The target is a polymerase nucleotidyl transferase domain-containing protein from Microbacteriaceae.

Target sequence: MSTTAQQASAPRPPGRGETLDVVVARAGDLRRALAPLGARSISVFGSVARRSERPDSDVDLLVDLEADVGLFALLRMQGIAQEILGMSVDLVPRADVKADIAKSIAKDEIRL

Starting nanobody, numbered sequentially along the chain: EVQLVESGGGLVQAGGSLRLSCAASGRTLLLNSMGWFRQAPGKERTFVARINAGNDRTYYADSVKGRFTISRDNAKNTVYLQMNSLKPEDTAIYYCAAKLSFSGSSRFSYWGQGTQVTVSS

Structure prediction before any mutation:
């Protein structure tokens, strides 16, 4: 009988506006998992940070990266973040942010 | 750059089933998610279903929940839409679409040419 895993770990989807609370609650896990891969800092921005996300919204995470972080490390970081949060994540390097996204970040960014 | 090619459309009677396929090629490692949209005659294009490339999490429009299933075959970079219990209201051109990782944008940037689905009464 394997009921323990289902009972203990079966997440319910957060309601609209509650996703930020889940992300903040897992901030320590995110930092510990991503720092060894080259993440100097992690923030949330976008609709989750504004508490205006739709059920199908990605969690937008902003990362400040150490030098020499390549594509495969970014893919690994994004996958790990998705596993930790149980949600779809778009992990965005700060250095690659385009002008229109930069304005949203300036308004909405929450350091984790 | 990503290319998307749909297939599997056709004519089917109400109550029937169809399976659409969307083959992705090019820089497919950069895709955050793939999905399906549809456009009925004289209507705007609307969301149908989406699957996240990393964890296979799925999302559906209310009008198709319980009848349509989106799935993905990682080995072939292919996304499927299984459409059951089809209704005349499902008649539309169905478009495959894909969204990039690492962008911060909620927009689907790549689109296929569409495949026609016609559900007759």
């Amino acid at each position: 009988m394997s009921t323990t895993a289902q009972q203990a770990s079966a997440p319910r989807p957060p309601g609209r506006g509650e996703t930020l609370d889940v992300v903040v609650a897992r901030a320590g896990d995110l930092r510990r998992a991503l720092a060894p891969l080259g993440a100097r800092s992690i923030s949330v921005f976008g609709s989750v940070a504004r508490r205006s996300e739709r059920p199908d919204s990605d969690v937008d995470l902003l990362v400040d990266l150490e030098a020499d972080v390549g594509l495969f490390a970014l893919l690994r970081m994004q996958g790990i973040a998705q596993e930790i949060l149980g949600m779809s994540v778009d992990l965005v390097p700060r250095a690659d942010v385009k002008a229109d996204i930069a304005k949203s970040i300036a308004k909405d960014e929450i350091r984790l | 750059e990503v290319q998307l090619v749909e297939s599997g459309g056709g004519l089917v009677q109400a109550g029937g089933s169809l399976r659409l396929s969307c083959a992705a090629s090019g820089r497919t490692l950069l895709l955050n998610s793939m999905g399906w949209f549809r456009q009925a005659p004289g209507k705007e294009r609307t969301f149908v279903a989406r699957i996240n490339a990393g964890n296979d999490r799925t999302y559906y429009a209310d009008s198709v929940k319980g009848r349509f299933t989106i799935s993905r075959d990682n080995a072939k970079n292919t996304v499927y839409l299984q459409m059951n219990s089809l209704k005349p209201e499902d008649t539309a051109i169905y478009y495959c679409a894909a969204k990039l990782s690492f962008s911060g944008s909620s927009r689907f940037s790549y689109w296929g040419q569409g495949t026609q689905v016609t559900v007759s009464s």

All structures here are computed, so every effect on binding is a prediction rather than a measurement.

The first round makes N32K/K99F/S101D in the binder. Asn32 in CDR1 hydrogen-bonds to the target's Val89 backbone, while in CDR3, Lys99 forms a salt bridge with target Asp58 and Ser101 hydrogen-bonds to target Gln78. Does this hurt or help predicted binding?

It hurts badly, and the binder can no longer be placed reliably. Removing a salt bridge and adding an acid near an acidic surface are plausible causes, but the mutations cannot be judged separately. The starting design remains the running best.

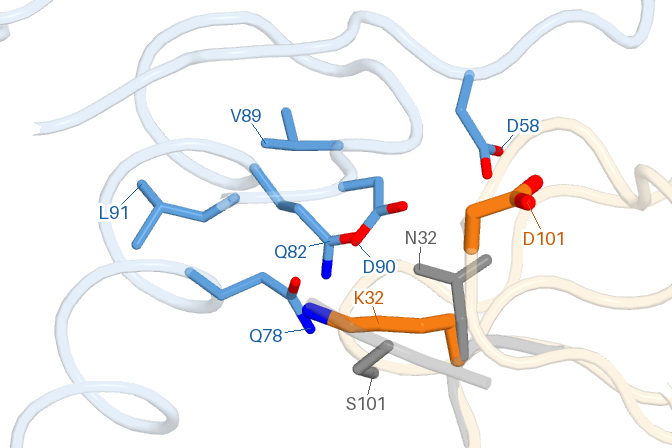
N32K and S101D overlaid on the earlier pose near target Asp58, Gln78 and Val89, with old side chains gray, new ones orange and target residues blue. Dashes in these pictures mark polar contacts in a single prediction; a bond that most other predictions lack is treated as absent in the text.

The binder's Ser105, in CDR3, only grazes target Asp90. Could S105I weaken the interaction?

Yes, it likely does, and the mutation is dropped. The modelled pose becomes uncertain. So faint a contact explains little, though a branched, hydrophobic side chain may disturb the loop's shape.

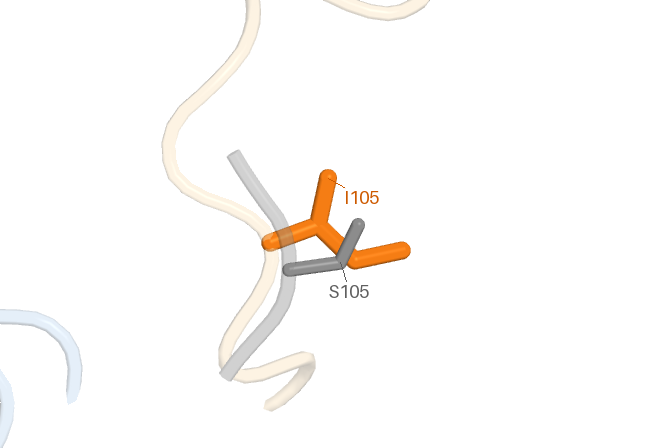
S105I, with no target residue near enough to draw.

Phe102 in CDR3 rests against the target's helical Leu71, Leu74, Leu75 and Gln78, and its backbone hydrogen-bonds to target Asp90. Is F102L an upgrade over the running best?

No, it is a large predicted downgrade, with no dependable pose. Leucine is still hydrophobic, but probably cannot cover this patch as the broad aromatic ring does. Phe102 stays.

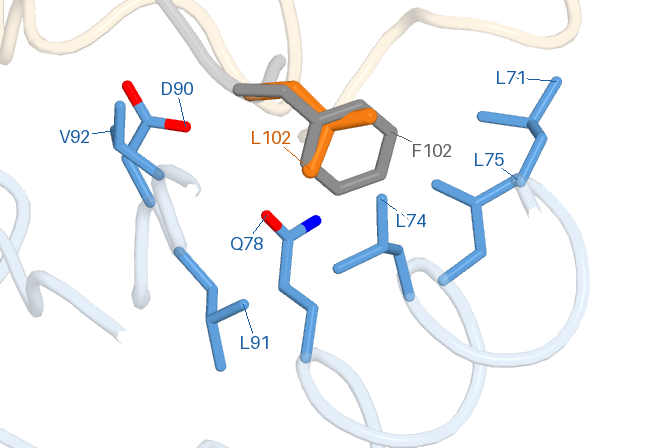
F102L beside target Leu71, Leu74, Leu75 and Gln78.

Next comes L31I/N32H/G54F. The binder's Leu31 has no lasting target contact, Asn32 bonds to the target's Val89 backbone, and Gly54 in CDR2 brushes target Gln82. Gain, loss, or wash?

A predicted gain, and this becomes the running best. Ile31 still makes no steady contact, His32 keeps the Val89 bond and adds packing on Asp90, and Phe54 lies against target Leu75. Either added contact might help, but this round cannot apportion the credit.

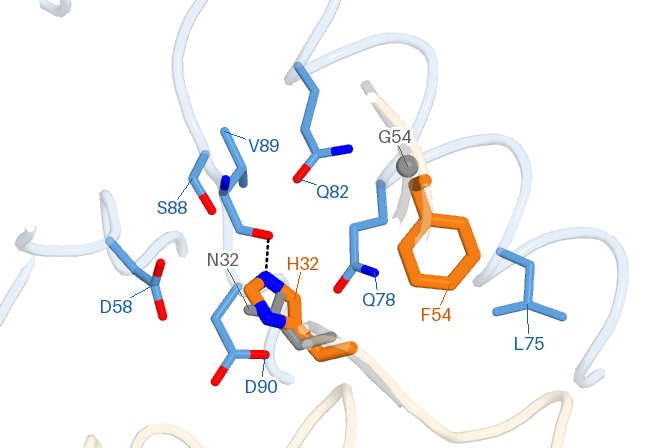
N32H and G54F near target Leu75, Gln82, Val89 and Asp90.

The binder's Phe102 still covers target Leu71, Leu74 and Leu75, with its backbone bonded to Asp90. If you tried F102P, what would you anticipate?

A steep predicted decline, with no convincing placement on the target. Proline lacks both the aromatic ring and a backbone NH, and it restricts the loop. As with leucine, losing the ring is a likely cause, and Phe102 is retained.

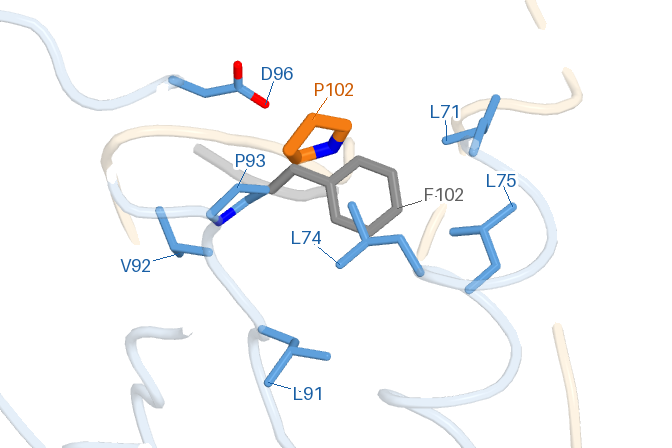
F102P near target Leu71, Leu74, Leu75 and Pro93.

Arg57 in CDR2 hydrogen-bonds to the target's Gly86 backbone and leans on Met87. Which direction does binding move with R57L?

Upward, by prediction, so Leu57 joins the running best. The hydrogen bond disappears while the Met87 packing remains. Leucine probably suits methionine's nonpolar side chain without the cost of immobilizing a long, charged arginine.

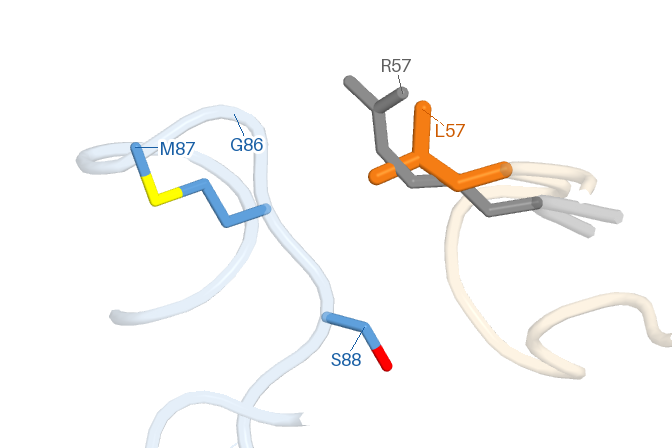
R57L beside target Gly86, Met87 and Ser88.

The binder's own Asp56, in CDR2, has no steady contact with the target. Does D56G hurt or help?

It is predicted to help and is carried forward. Gly56 makes no steady contact either, but the binder's Arg50 now packs against the target's Asp56. Glycine may let the turn settle more comfortably, or shedding a negative charge may ease the approach to the acidic loop.

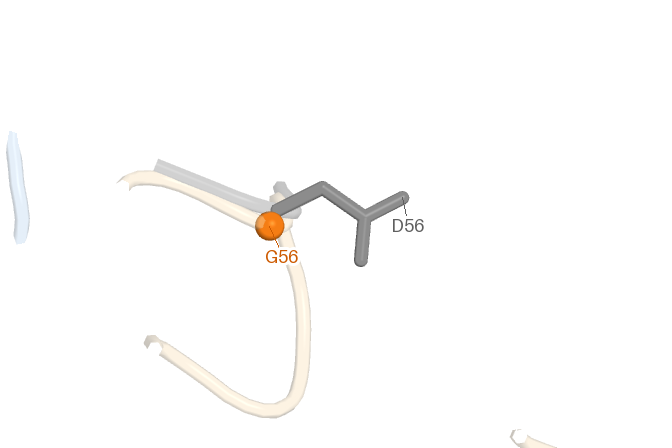
D56G, with no target residue close enough to show.

Tyr59 of the binder lies against Pro55 and Asp56 in that target loop. Could Y59N weaken the interaction?

Yes, it likely weakens it, and Tyr59 stays. Asn59 hydrogen-bonds to the Pro55 backbone and still touches Asp56, but no longer packs on the proline. Aromatic rings stack well against proline, and the new bond apparently does not repay that loss.

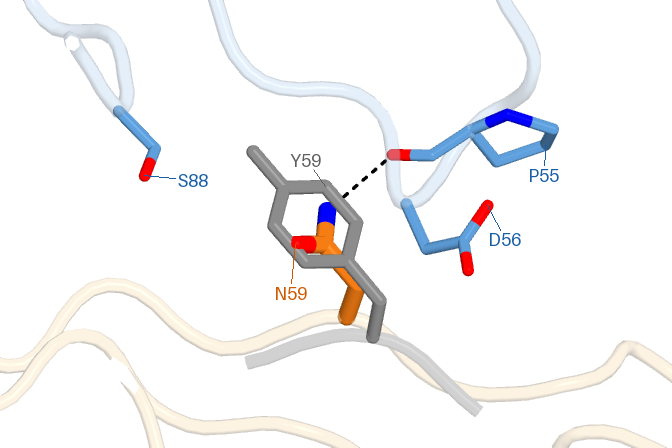
Y59N next to target Pro55, Asp56 and Ser88.

Ser33 in CDR1 makes only glancing contact with target Ser88. Is S33K an upgrade over the running best?

No, the prediction is a large downgrade, so it is discarded. Lys33 forms a salt bridge with target Asp58, but the binder's Arg50 loses its own bridge to that residue, and binder Leu29 comes off target Leu75. The lysine seems to compete for an acid that already has partners, unsettling the wider fit.

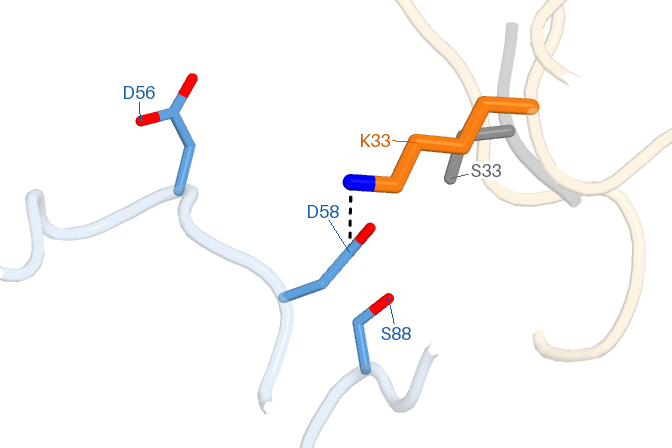
S33K near target Asp56, Asp58 and Ser88.

Now take R50S/Y59W/G104P. The binder's Arg50 forms salt bridges with target Asp56 and Asp58, and also packs on Asp56 and bonds to its backbone. Tyr59 rests on target Pro55 and Asp56, and the Gly104 backbone hydrogen-bonds to target Asp90. Gain, loss, or wash?

A predicted loss, and none of these is kept. Ser50 has no stable contact. Trp59 bonds to the Pro55 backbone and packs on Asp56 and Ser88, while Pro104 meets target Val92 and Ile101. Proline cannot donate glycine's backbone bond, and binder Lys99 and Ser103 also let go of Asp90. The lost polar contacts probably outweigh the new packing, though no single mutation can be blamed.

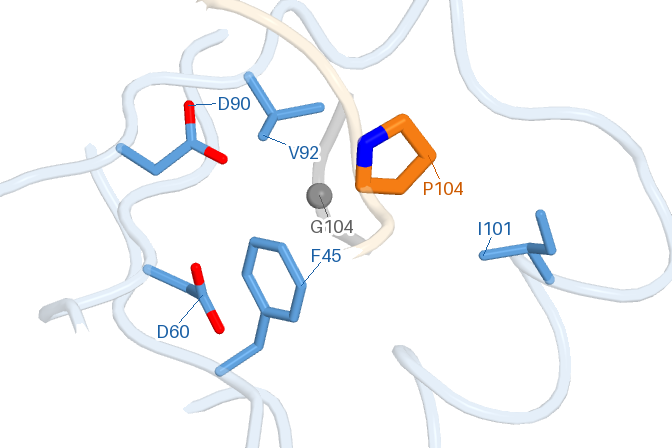
G104P near target Asp90, Val92 and Ile101.

In the running best, Leu57 touches target Met87, Ser101 bonds to target Gln78, and Phe102 covers the target's helical leucines while bonding to Asp90. What would you anticipate from L57F/S101F/F102L?

A sharp predicted decline, which leaves the running best unchanged. The binder shifts position. Phe57 spreads over Gly86, Met87 and target residues Ala8 to Pro11, Phe101 packs on Leu74, Leu75, Gln78 and Leu91, and Leu102 moves to Leu74 and Pro93. Despite further new contacts, the backbone bonds from binder residues 102 and 103 to Asp90 vanish, as does the bond from binder Asn55 to Met87. F102L was already damaging alone, and the added rings evidently do not rescue it.

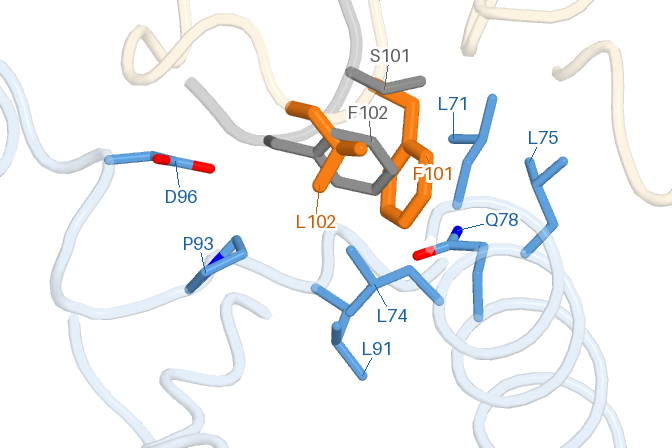
S101F and F102L among target Leu71, Leu74, Leu75, Gln78, Leu91 and Pro93.

The binder's His32 hydrogen-bonds to the backbone of Val89 in a target strand. Which direction does binding move with H32M?

Far downward in the prediction, with no trustworthy pose, so His32 stays. Asparagine and histidine can both donate a side-chain hydrogen bond here and methionine cannot, which suggests that this bond helps locate the binder.

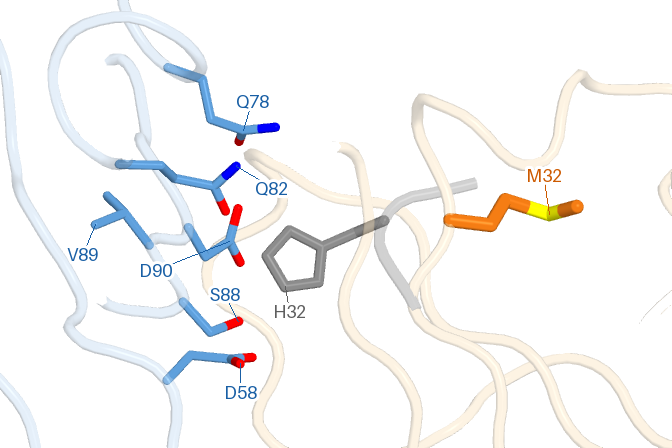
H32M overlaid on the earlier pose near target Ser88, Val89 and Asp90.

Phe54 in CDR2 sits against target Leu75. Does F54L hurt or help?

Neither, as predicted binding is about the same, and Phe54 is retained. Leu54 packs on target Gly79 instead, so the ring's contact with Leu75 appears dispensable.

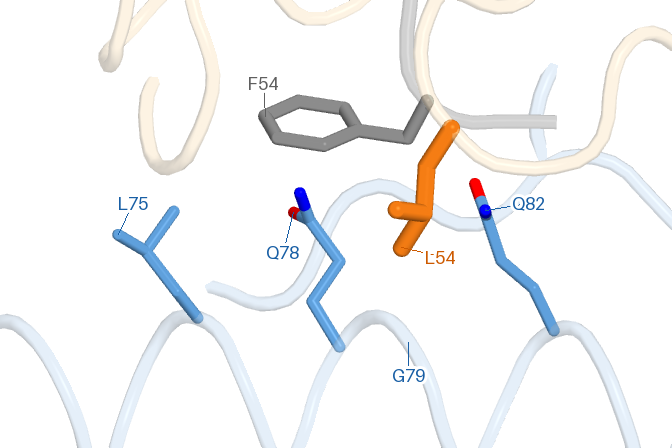
F54L beside target Leu75, Gly79 and Gln82.

The binder's Leu57 packs against target Met87. Could L57T weaken the interaction?

Yes, it likely does, and Leu57 stays. Thr57 has no persistent target contact. Arginine and leucine both reach Met87, whereas threonine is probably too short and polar to pack there.

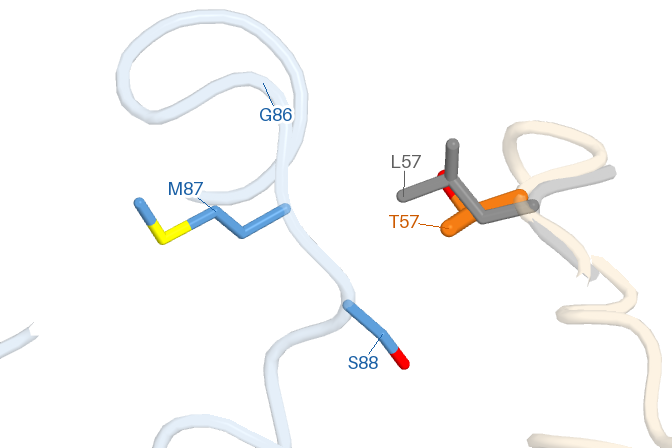
L57T near target Gly86, Met87 and Ser88.

F54G removes the binder's ring from target Leu75 and restores the starting residue. Is it an upgrade over the running best?

No, it is predicted to be a sideways move, and Phe54 remains. Gly54 just skims target Gln82, binder Asn55 now packs on Gln82, and Leu29 loses Leu75. Since position 54 tolerates even glycine, the earlier gain from L31I/N32H/G54F may owe more to the CDR1 mutations, although neither was tested alone.

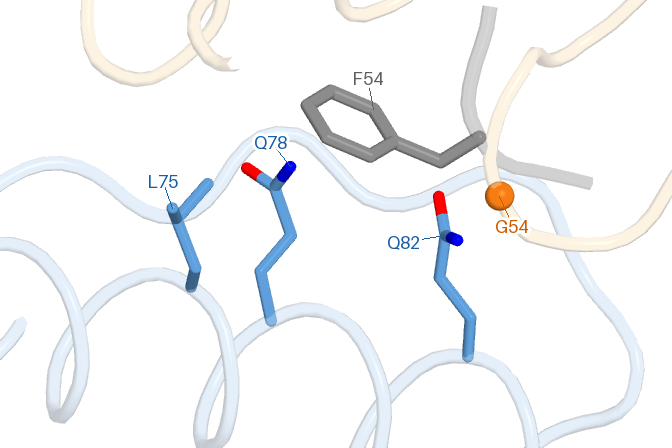
F54G near target Leu75, Gln78 and Gln82.

The binder's Arg50 pairs with target Asp56 and Asp58, also packing on Asp56 and bonding to its backbone. What of R50F: gain, loss, or wash?

A large predicted loss, so Arg50 stays. Phe50 keeps only the packing on Asp56, the binder shifts, and Lys99 loses its salt bridge to target Asp90. The ring supplies bulk, but this acidic loop appears to need positive charge and hydrogen-bond donors.

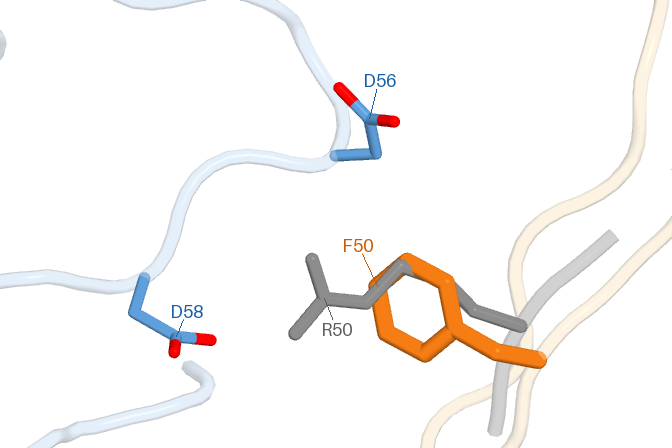
R50F facing target Asp56 and Asp58.

The best design overall carries L31I/N32H/G54F/D56G/R57L. It has a confidently modelled interface and is predicted to bind far better than the start.

Final sequence: EVQLVESGGGLVQAGGSLRLSCAASGRTLLIHSMGWFRQAPGKERTFVARINAFNGLTYYADSVKGRFTISRDNAKNTVYLQMNSLKPEDTAIYYCAAKLSFSGSSRFSYWGQGTQVTVSS

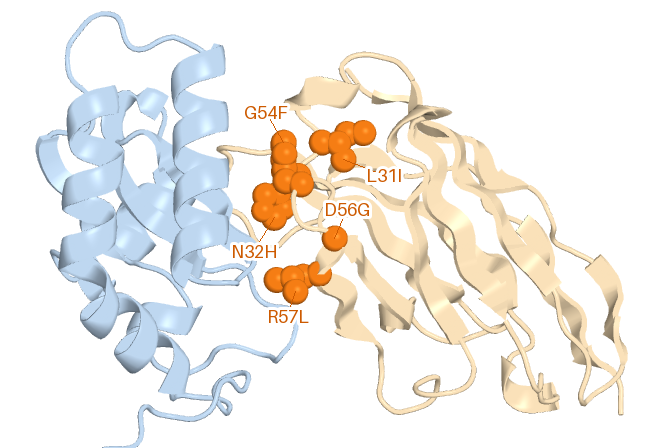
The final complex, with the target pale blue, the binder pale orange and side chains that differ from the start as orange spheres.

Against this target, the predictions favor positive charge facing the acids, with binder Arg50 at target Asp56 and Asp58, and Lys99 at Asp58 and Asp90. They favor a hydrogen-bond donor such as His32 for the Val89 backbone, and a CDR3 whose residues 102 to 104 offer backbone bonds to Asp90. Binder Asn52, Asn55 and Ser101 add polar contacts, though their individual worth is untested.

For packing, they favor aromatic Phe102 on the target's helical leucines, flanked by Leu29 and Leu30, along with Tyr59 on Pro55 and Leu57 on Met87. Binder position 56 does better as glycine than aspartate, while 54 is permissive. The changes to avoid are removing the ring at 102, the charge at 50 or the donor at 32, shrinking 57 or 59 to small polar residues, and replacing the serines at 33 and 105 with lysine and isoleucine, respectively.